# Reading a minibinder interface on peptide deformylase

A loop cysteine, which in this enzyme family helps hold the catalytic metal, marks the binding site on the target, peptide deformylase from the Patescibacteria group. Every statement about binding here is a prediction from scoring a modeled interface, so structures and outcomes alike are computed, not measured.

Target sequence: MAIRKIVTEGDPVLRTRTREIDTSELKGGGLATLVDDMIETMRSAQGVGLAAPQIGEGIRLFVAETPDGPIALANAEIVKRSRKTVRDEEGCLSIPGKFDRVTRAKSVTIRARMISGEPIEFTAHDFFARVIQHEIDHLDGILFVDRLNGPEK

Starting minibinder, 91 residues: FQPRNGRPFNAYAVAVHLRLLLEELRKEGKEDQAKAVEEAFAKIKAIGYSKISADEIKEILEKELAKLSPKDRKELREEFKNILKKFGVEF

Predicted starting complex, target first:
Amino acid sequence: MAIRKIVTEGDPVLRTRTREIDTSELKGGGLATLVDDMIETMRSAQGVGLAAPQIGEGIRLFVAETPDGPIALANAEIVKRSRKTVRDEEGCLSIPGKFDRVTRAKSVTIRARMISGEPIEFTAHDFFARVIQHEIDHLDGILFVDRLNGPEK
Amino acid sequence: FQPRNGRPFNAYAVAVHLRLLLEELRKEGKEDQAKAVEEAFAKIKAIGYSKISADEIKEILEKELAKLSPKDRKELREEFKNILKKFGVEF
Repeated sequence: MAIRKIVTEGDPVLRTRTREIDTSELKGGGLATLVDDMIETMRSAQGVGLAAPQIGEGIRLFVAETPDGPIALANAEIVKRSRKTVRDEEGCLSIPGKFDRVTRAKSVTIRARMISGEPIEFTAHDFFARVIQHEIDHLDGILFVDRLNGPEK
Repeated sequence: FQPRNGRPFNAYAVAVHLRLLLEELRKEGKEDQAKAVEEAFAKIKAIGYSKISADEIKEILEKELAKLSPKDRKELREEFKNILKKFGVEF
């Protein structure tokens, strides 16, 4: 396991749509080291979510903390968003020191692959839903500062 | 995703930090403290992260601390204090 460098705003990788991960990459176990590194990097930076482009990897992969343990999701897509939204504070490990309020769906239903290749579908709520929406944005080259409704702070 | 230090209370994030503390305590062989954290975590989860208040979390943590030796209680209280401080909660 190794700490990876977290790239900061201005790096082109943060603004590029990531590629899908092939099933062969998942089932071959080839992402296990990368996922371990991402989890260690996220924890070292005291984050609760980290997307692969934040460490210079242009693939559709992110990790997040949950109370039941860390998760790693490949090729995640939101297939349903609640109509209800919540406006709350976000920060990004790639934009150090900046925090501002972002409106997100209160709940989202996610379709993804575990790094084993196993398909997974679940609904996330509240803070977890916010983290997931934030990390999926990274996979599309979107930063939370693109979604602000309030005056600049 | 970077949460702000001293940020508004978030029971989900507190629970994440309690699980990380539990993992650390187990790695260090501090079994009595680990059991206390595990029991606290289970109670918080059972109430529900969207429902539980900061005061209820504090009550749960105090109850589990009371089961420990004075030395272990002092050590674990500092860990709990550090976690809650991240969310603007005094312990």

The binder's N-terminal loop lies beside target Cys92, Val48 and His134. Its first helix runs past target Phe127 and Pro67, and its second reaches target Asp68. Each mutant edits the template, meaning the best binder so far, and an edit carries forward only where stated.

## Mutant 1

What follows from changing lysine 45 to isoleucine in the binder's second helix?

Prediction: The mutant underperforms in silico. Binder Lys45 forms a salt bridge with target Asp68, which an uncharged side chain cannot do. That loss is the likely cost, though the placement of Ile45 is uncertain.

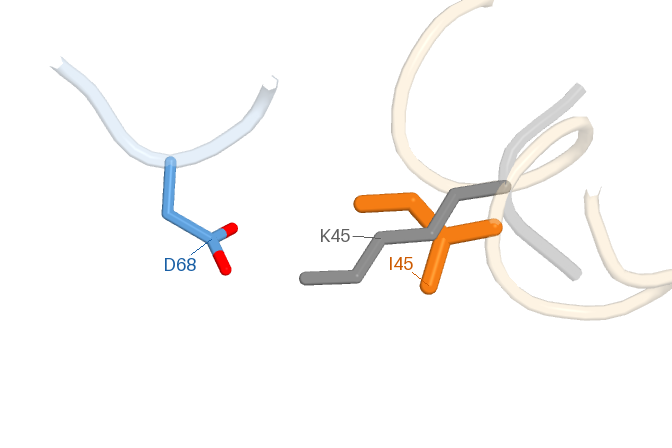
Lysine 45 to isoleucine, with the old side chain gray, the new one orange and target Asp68 blue. Dashes in these pictures mark polar contacts in a single prediction; the text counts only contacts that most of the models share.

## Mutant 2

How does phenylalanine 1 to methionine fare at the binder's N-terminus?

Prediction: The edit is predicted to be neutral. Met1 keeps the backbone hydrogen bonds to target Val48, Gly49 and Glu135 and fills the same pocket, beside target Val131 and His134. A flexible hydrophobic chain apparently serves as well as the ring.

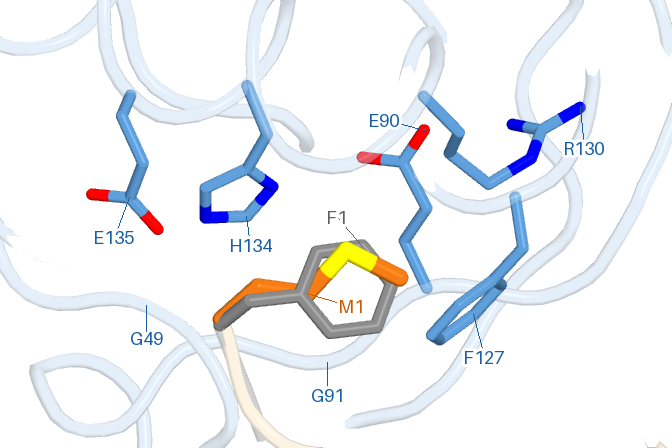
Phenylalanine 1 to methionine, among target Gly49, Phe127, His134 and Glu135.

## Mutant 3

What does tyrosine 12 to tryptophan do in the first helix?

Prediction: This mutant is predicted to bind better and becomes the template. Binder Trp12 gives up tyrosine's hydrogen bond to the target Glu65 backbone, but still lies against target Pro67, Phe127 and Phe128 and adds Thr66. Broader coverage of this largely nonpolar patch probably outweighs the lost bond.

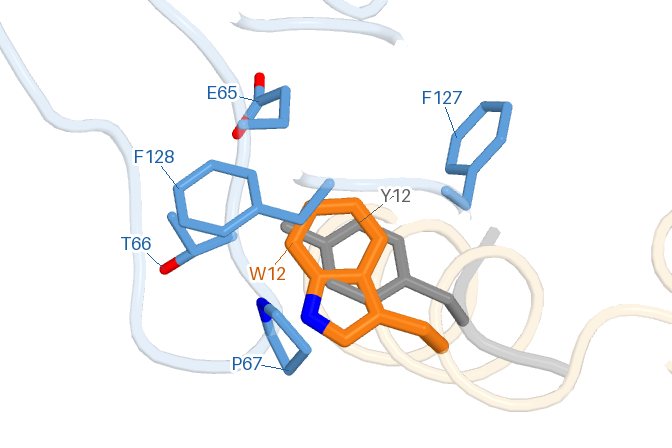
Tyrosine 12 to tryptophan, with target Glu65, Thr66, Pro67, Phe127 and Phe128.

## Mutant 4

Does phenylalanine 1 to tyrosine matter at the N-terminus?

Prediction: The score is essentially unchanged. Binder Tyr1 retains the pocket contacts and adds a hydrogen bond to the target Glu89 backbone, while binder Arg19 gains one to the target Pro67 backbone. The cost of stripping water from polar groups may offset these gains.

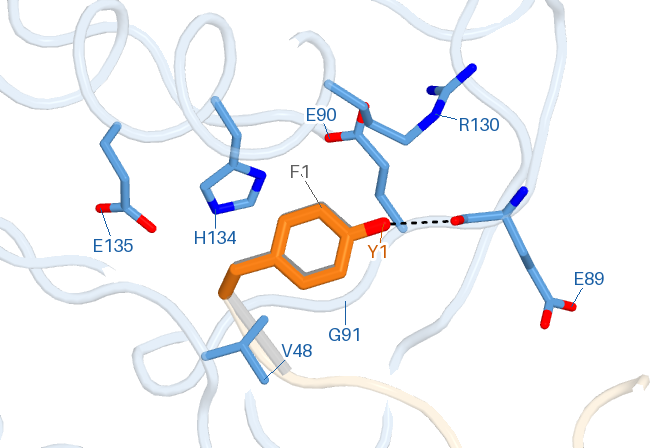
Phenylalanine 1 to tyrosine, among target Val48, Glu89, Arg130 and His134.

## Mutant 5

What comes of arginine 4 to tryptophan in the N-terminal loop?

Prediction: The mutant roughly ties with the template in silico. The salt bridge to target Glu89 disappears, but binder Trp4 rests against target Glu89 and Phe99. Its broad ring may compensate for the missing charge.

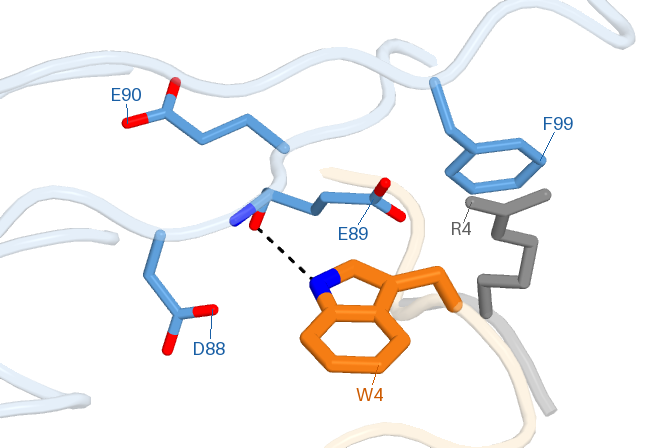
Arginine 4 to tryptophan, beside target Asp88, Glu89, Glu90 and Phe99.

## Mutant 6

How does the second helix take lysine 45 to leucine?

Prediction: The edit is predicted to be deleterious. Binder Leu45 forfeits the salt bridge to target Asp68 and finds no lasting contact in exchange. Together with the isoleucine result, this suggests that charge matters here.

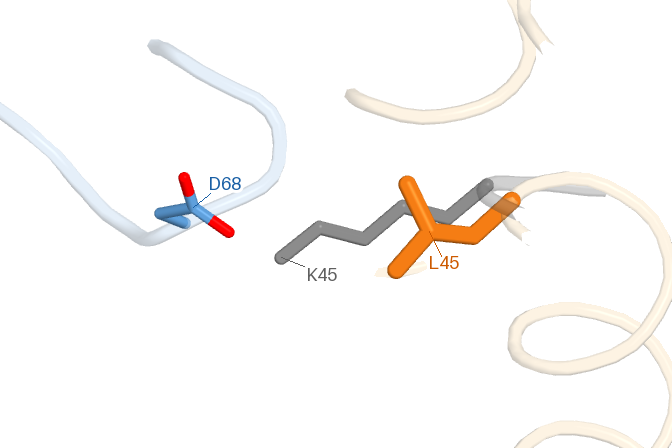
Lysine 45 to leucine, shown with target Asp68.

## Mutant 7

What is the effect of alanine 15 to tyrosine in the first helix?

Prediction: This mutant is predicted to bind far worse. The small binder Ala15 sits against target Pro67, and a large ring may not fit there. Tyr15 cannot be placed reliably, so crowding remains an inference.

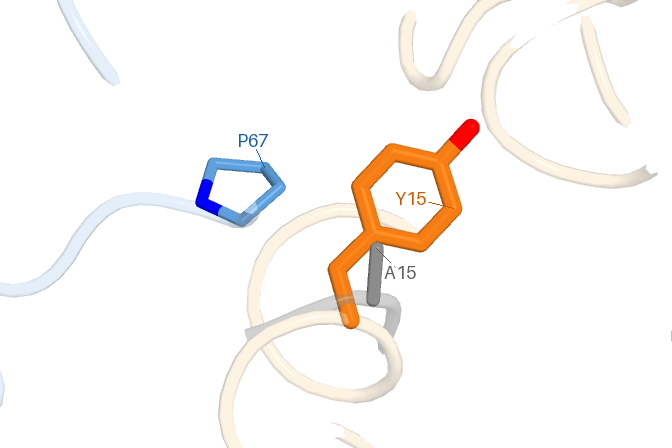
Alanine 15 to tyrosine, shown with target Pro67.

## Mutant 8

One helical turn along, how does arginine 19 to phenylalanine compare?

Prediction: It is inferior by the score. Binder Arg19 touches target Pro67, while Phe19 also reaches target Asp68 and Gly69. The wider contact does not explain the drop, but a positive side chain may suit this acidic loop better.

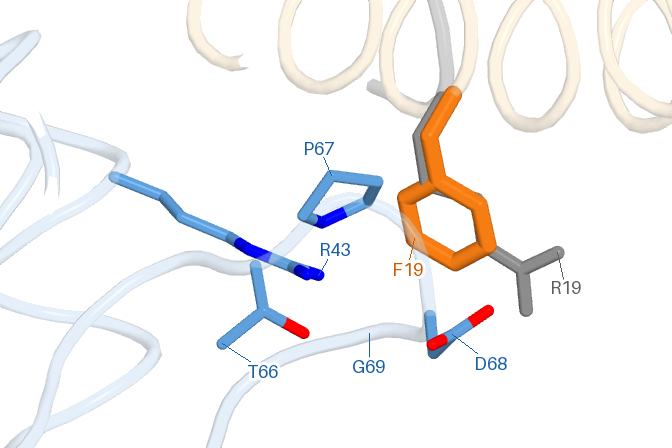
Arginine 19 to phenylalanine, near target Pro67, Asp68 and Gly69.

## Mutant 9

What happens with proline 3 to phenylalanine in the N-terminal loop?

Prediction: The mutant outperforms the template by a wide margin in silico and replaces it. Binder Pro3 touches only target Val48, whereas Phe3 spans target Val48 and Phe127, plausibly burying more nonpolar surface. Binder Trp12 also trades target Thr66 for Val131.

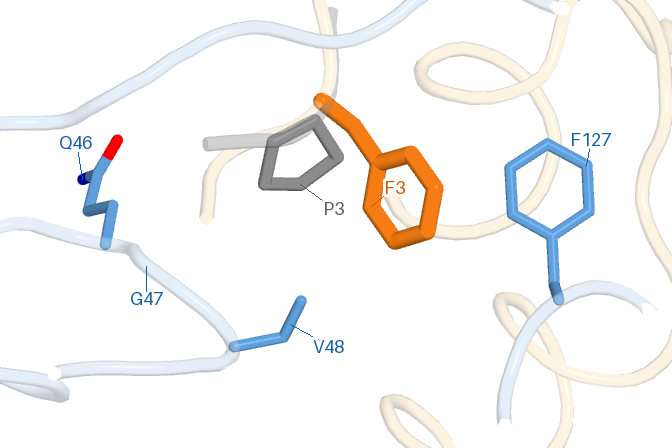
Proline 3 to phenylalanine, with target Gln46, Gly47, Val48 and Phe127.

## Mutant 10

Next door in the loop, how does arginine 4 to threonine fare?

Prediction: The edit is predicted to be strongly deleterious. Binder Thr4 still touches target Glu89 and Phe99, but a hydrogen bond replaces the salt bridge to Glu89. Binder Arg7 leaves target Phe127, binder Arg19 leaves target Pro67, and binder Trp12 shifts from target Val131 to Thr66. Threonine may offer neither arginine's charge nor tryptophan's compensating bulk.

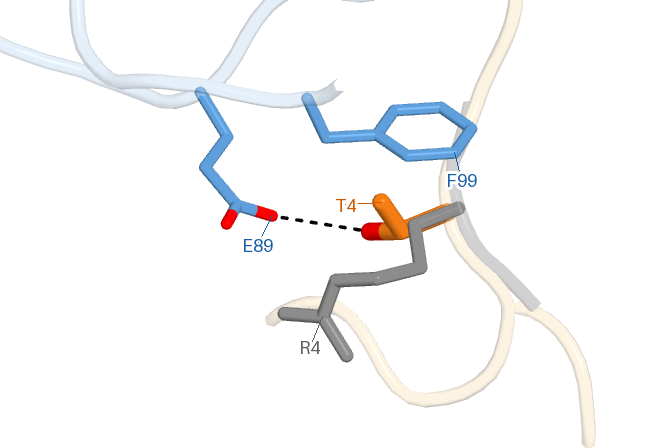
Arginine 4 to threonine, beside target Glu89 and Phe99.

## Mutant 11

What does phenylalanine 3 to tyrosine do in the same loop?

Prediction: The mutant is predicted to bind worse. Its ring still meets target Val48 and Phe127, but binder Arg7 loses target Phe127, and binder Trp12 swaps target Val131 for Thr66. The hydroxyl may sit awkwardly in these nonpolar surroundings.

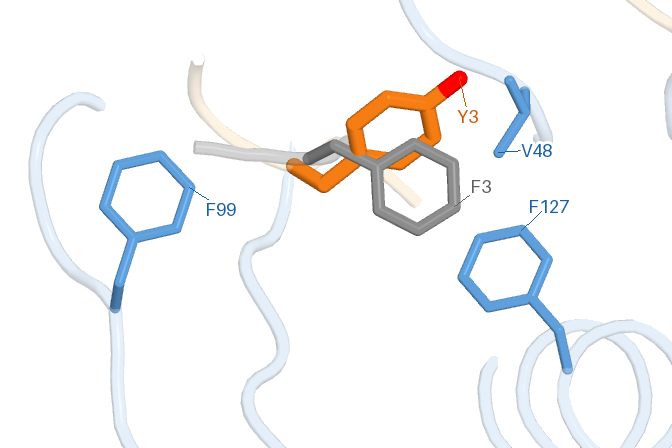
Phenylalanine 3 to tyrosine, with target Val48, Phe99 and Phe127.

## Mutant 12

How does the N-terminus respond to phenylalanine 1 to valine?

Prediction: The edit is neutral by the score. Binder Val1 keeps the backbone hydrogen bonds but no longer reaches target Glu90 or Arg130. Binder Phe3 picks up both, plus target Val131, which may compensate even as binder Asn10 and Trp12 lose target Phe127 and Val131, respectively.

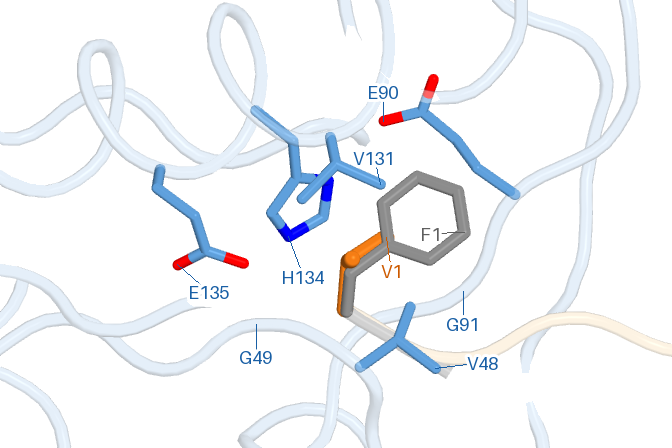
Phenylalanine 1 to valine, among target Val48, Glu90, Val131 and His134.

## Mutant 13

What follows from glutamine 2 to leucine in the N-terminal loop?

Prediction: This mutant underperforms in silico. Binder Leu2 preserves the backbone hydrogen bond to target Gly91 and contact with target Leu93 and Phe99, but loses the packing against target Gly91 and Cys92. Glutamine's longer, polar side chain probably fits this loop better.

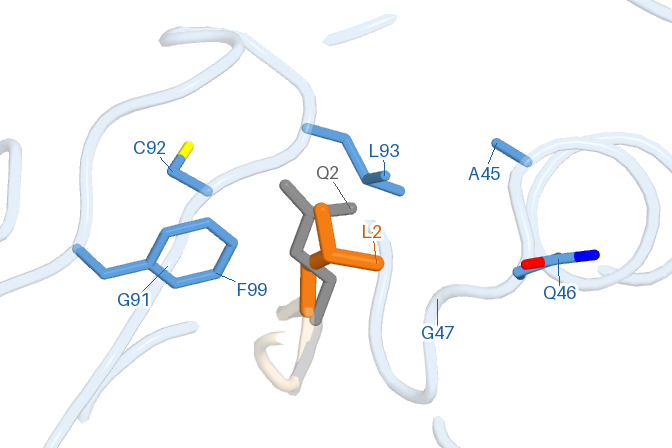
Glutamine 2 to leucine, near target Gly91, Cys92, Leu93 and Phe99.

## Mutant 14

Where does the loop edit phenylalanine 3 to glutamine rank?

Prediction: It is far inferior by the score. Binder Gln3 keeps target Phe127 but loses Val48, suggesting that a polar amide covers this patch poorly. Binder Arg7 and Trp12 change contacts as in mutant 11, and a new contact between binder Ala13 and target Phe127 does not make up the difference.

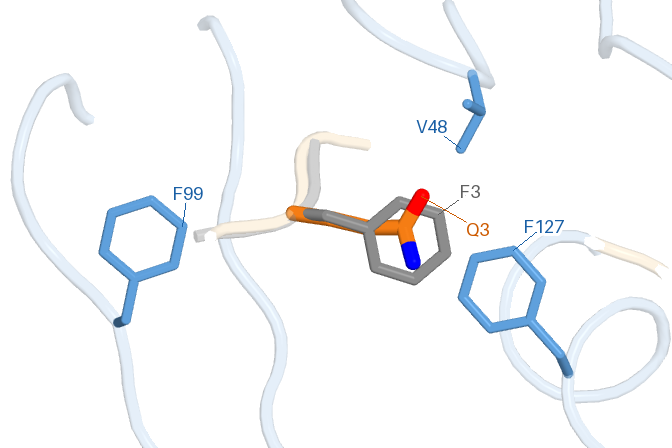
Phenylalanine 3 to glutamine, with target Val48, Phe99 and Phe127.

## Mutant 15

How does phenylalanine 1 to tyrosine fare on the present template?

Prediction: The edit is predicted to be deleterious. Binder Tyr1 again bonds to the target Glu89 backbone and also touches target Phe127, but binder Arg7 loses that residue and binder Trp12 exchanges target Val131 for Thr66. The edit is neutral in mutant 4, so binder Phe3 may leave less room for the hydroxyl.

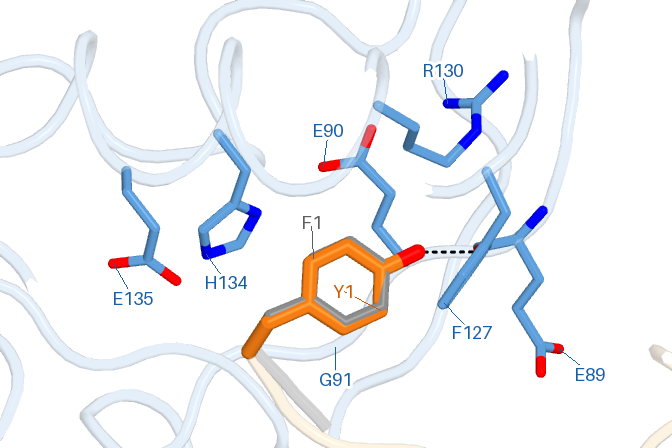
Phenylalanine 1 to tyrosine, among target Glu89, Phe127, Arg130 and His134.

## Mutant 16

What comes of alanine 13 to leucine in the first helix?

Prediction: The mutant is predicted to bind far better and becomes the template. Binder Ala13 makes no consistent contact, whereas Leu13 reaches target Val48 and Phe127. Binder Phe3 and Arg7 give up target Phe127, and binder Trp12 moves from target Val131 to Thr66. Filling the hydrophobic gap seems to outweigh those losses.

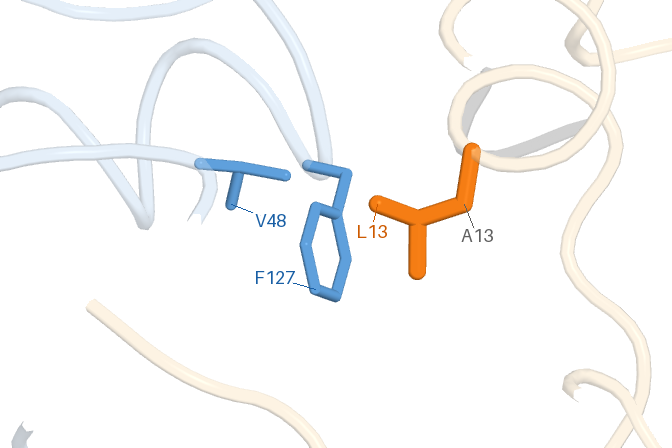
Alanine 13 to leucine, beside target Val48 and Phe127.

## What this target wants from a binder

Mutant 16 ranks highest, combining tyrosine 12 to tryptophan, proline 3 to phenylalanine and alanine 13 to leucine. It is far superior to the start by the score, and its interface is modeled with confidence.

Final sequence: FQFRNGRPFNAWLVAVHLRLLLEELRKEGKEDQAKAVEEAFAKIKAIGYSKISADEIKEILEKELAKLSPKDRKELREEFKNILKKFGVEF

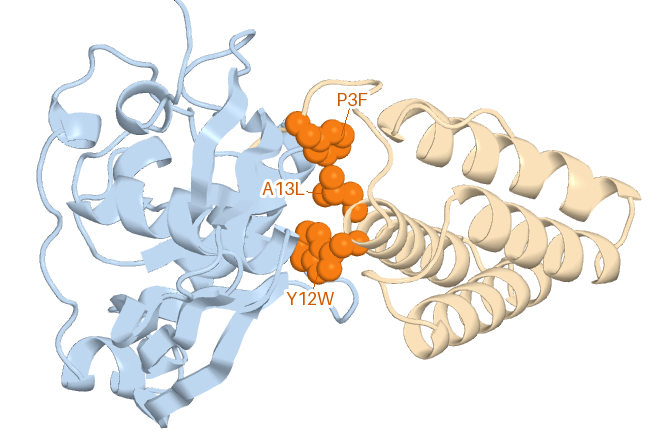
The final complex, with the target pale blue, the binder pale orange and side chains that differ from the start as orange spheres.

The predictions favor sizable hydrophobic side chains around target Val48 and Phe127, supplied by binder Phe3, Trp12 and Leu13. Binder position 1 holds target Val48, Gly49 and Glu135 through its backbone and accepts phenylalanine, methionine or valine on the templates tried. Glutamine is preferred to leucine at binder position 2, beside target Cys92.

Around this core, the predictions favor positive charge near acidic residues: binder Lys45 and Arg19 by target Asp68, and binder Arg4 by target Glu89, where tryptophan is also tolerated. The final model adds salt bridges, untested by any edit, from binder Arg7 to target Asp88 and binder Glu23 to target Arg43.

In the binder, the predictions disfavor polar groups at position 3, threonine at 4, a bulky ring at 15, hydrophobic replacements at 19 or 45, and tyrosine at 1 once Phe3 is present.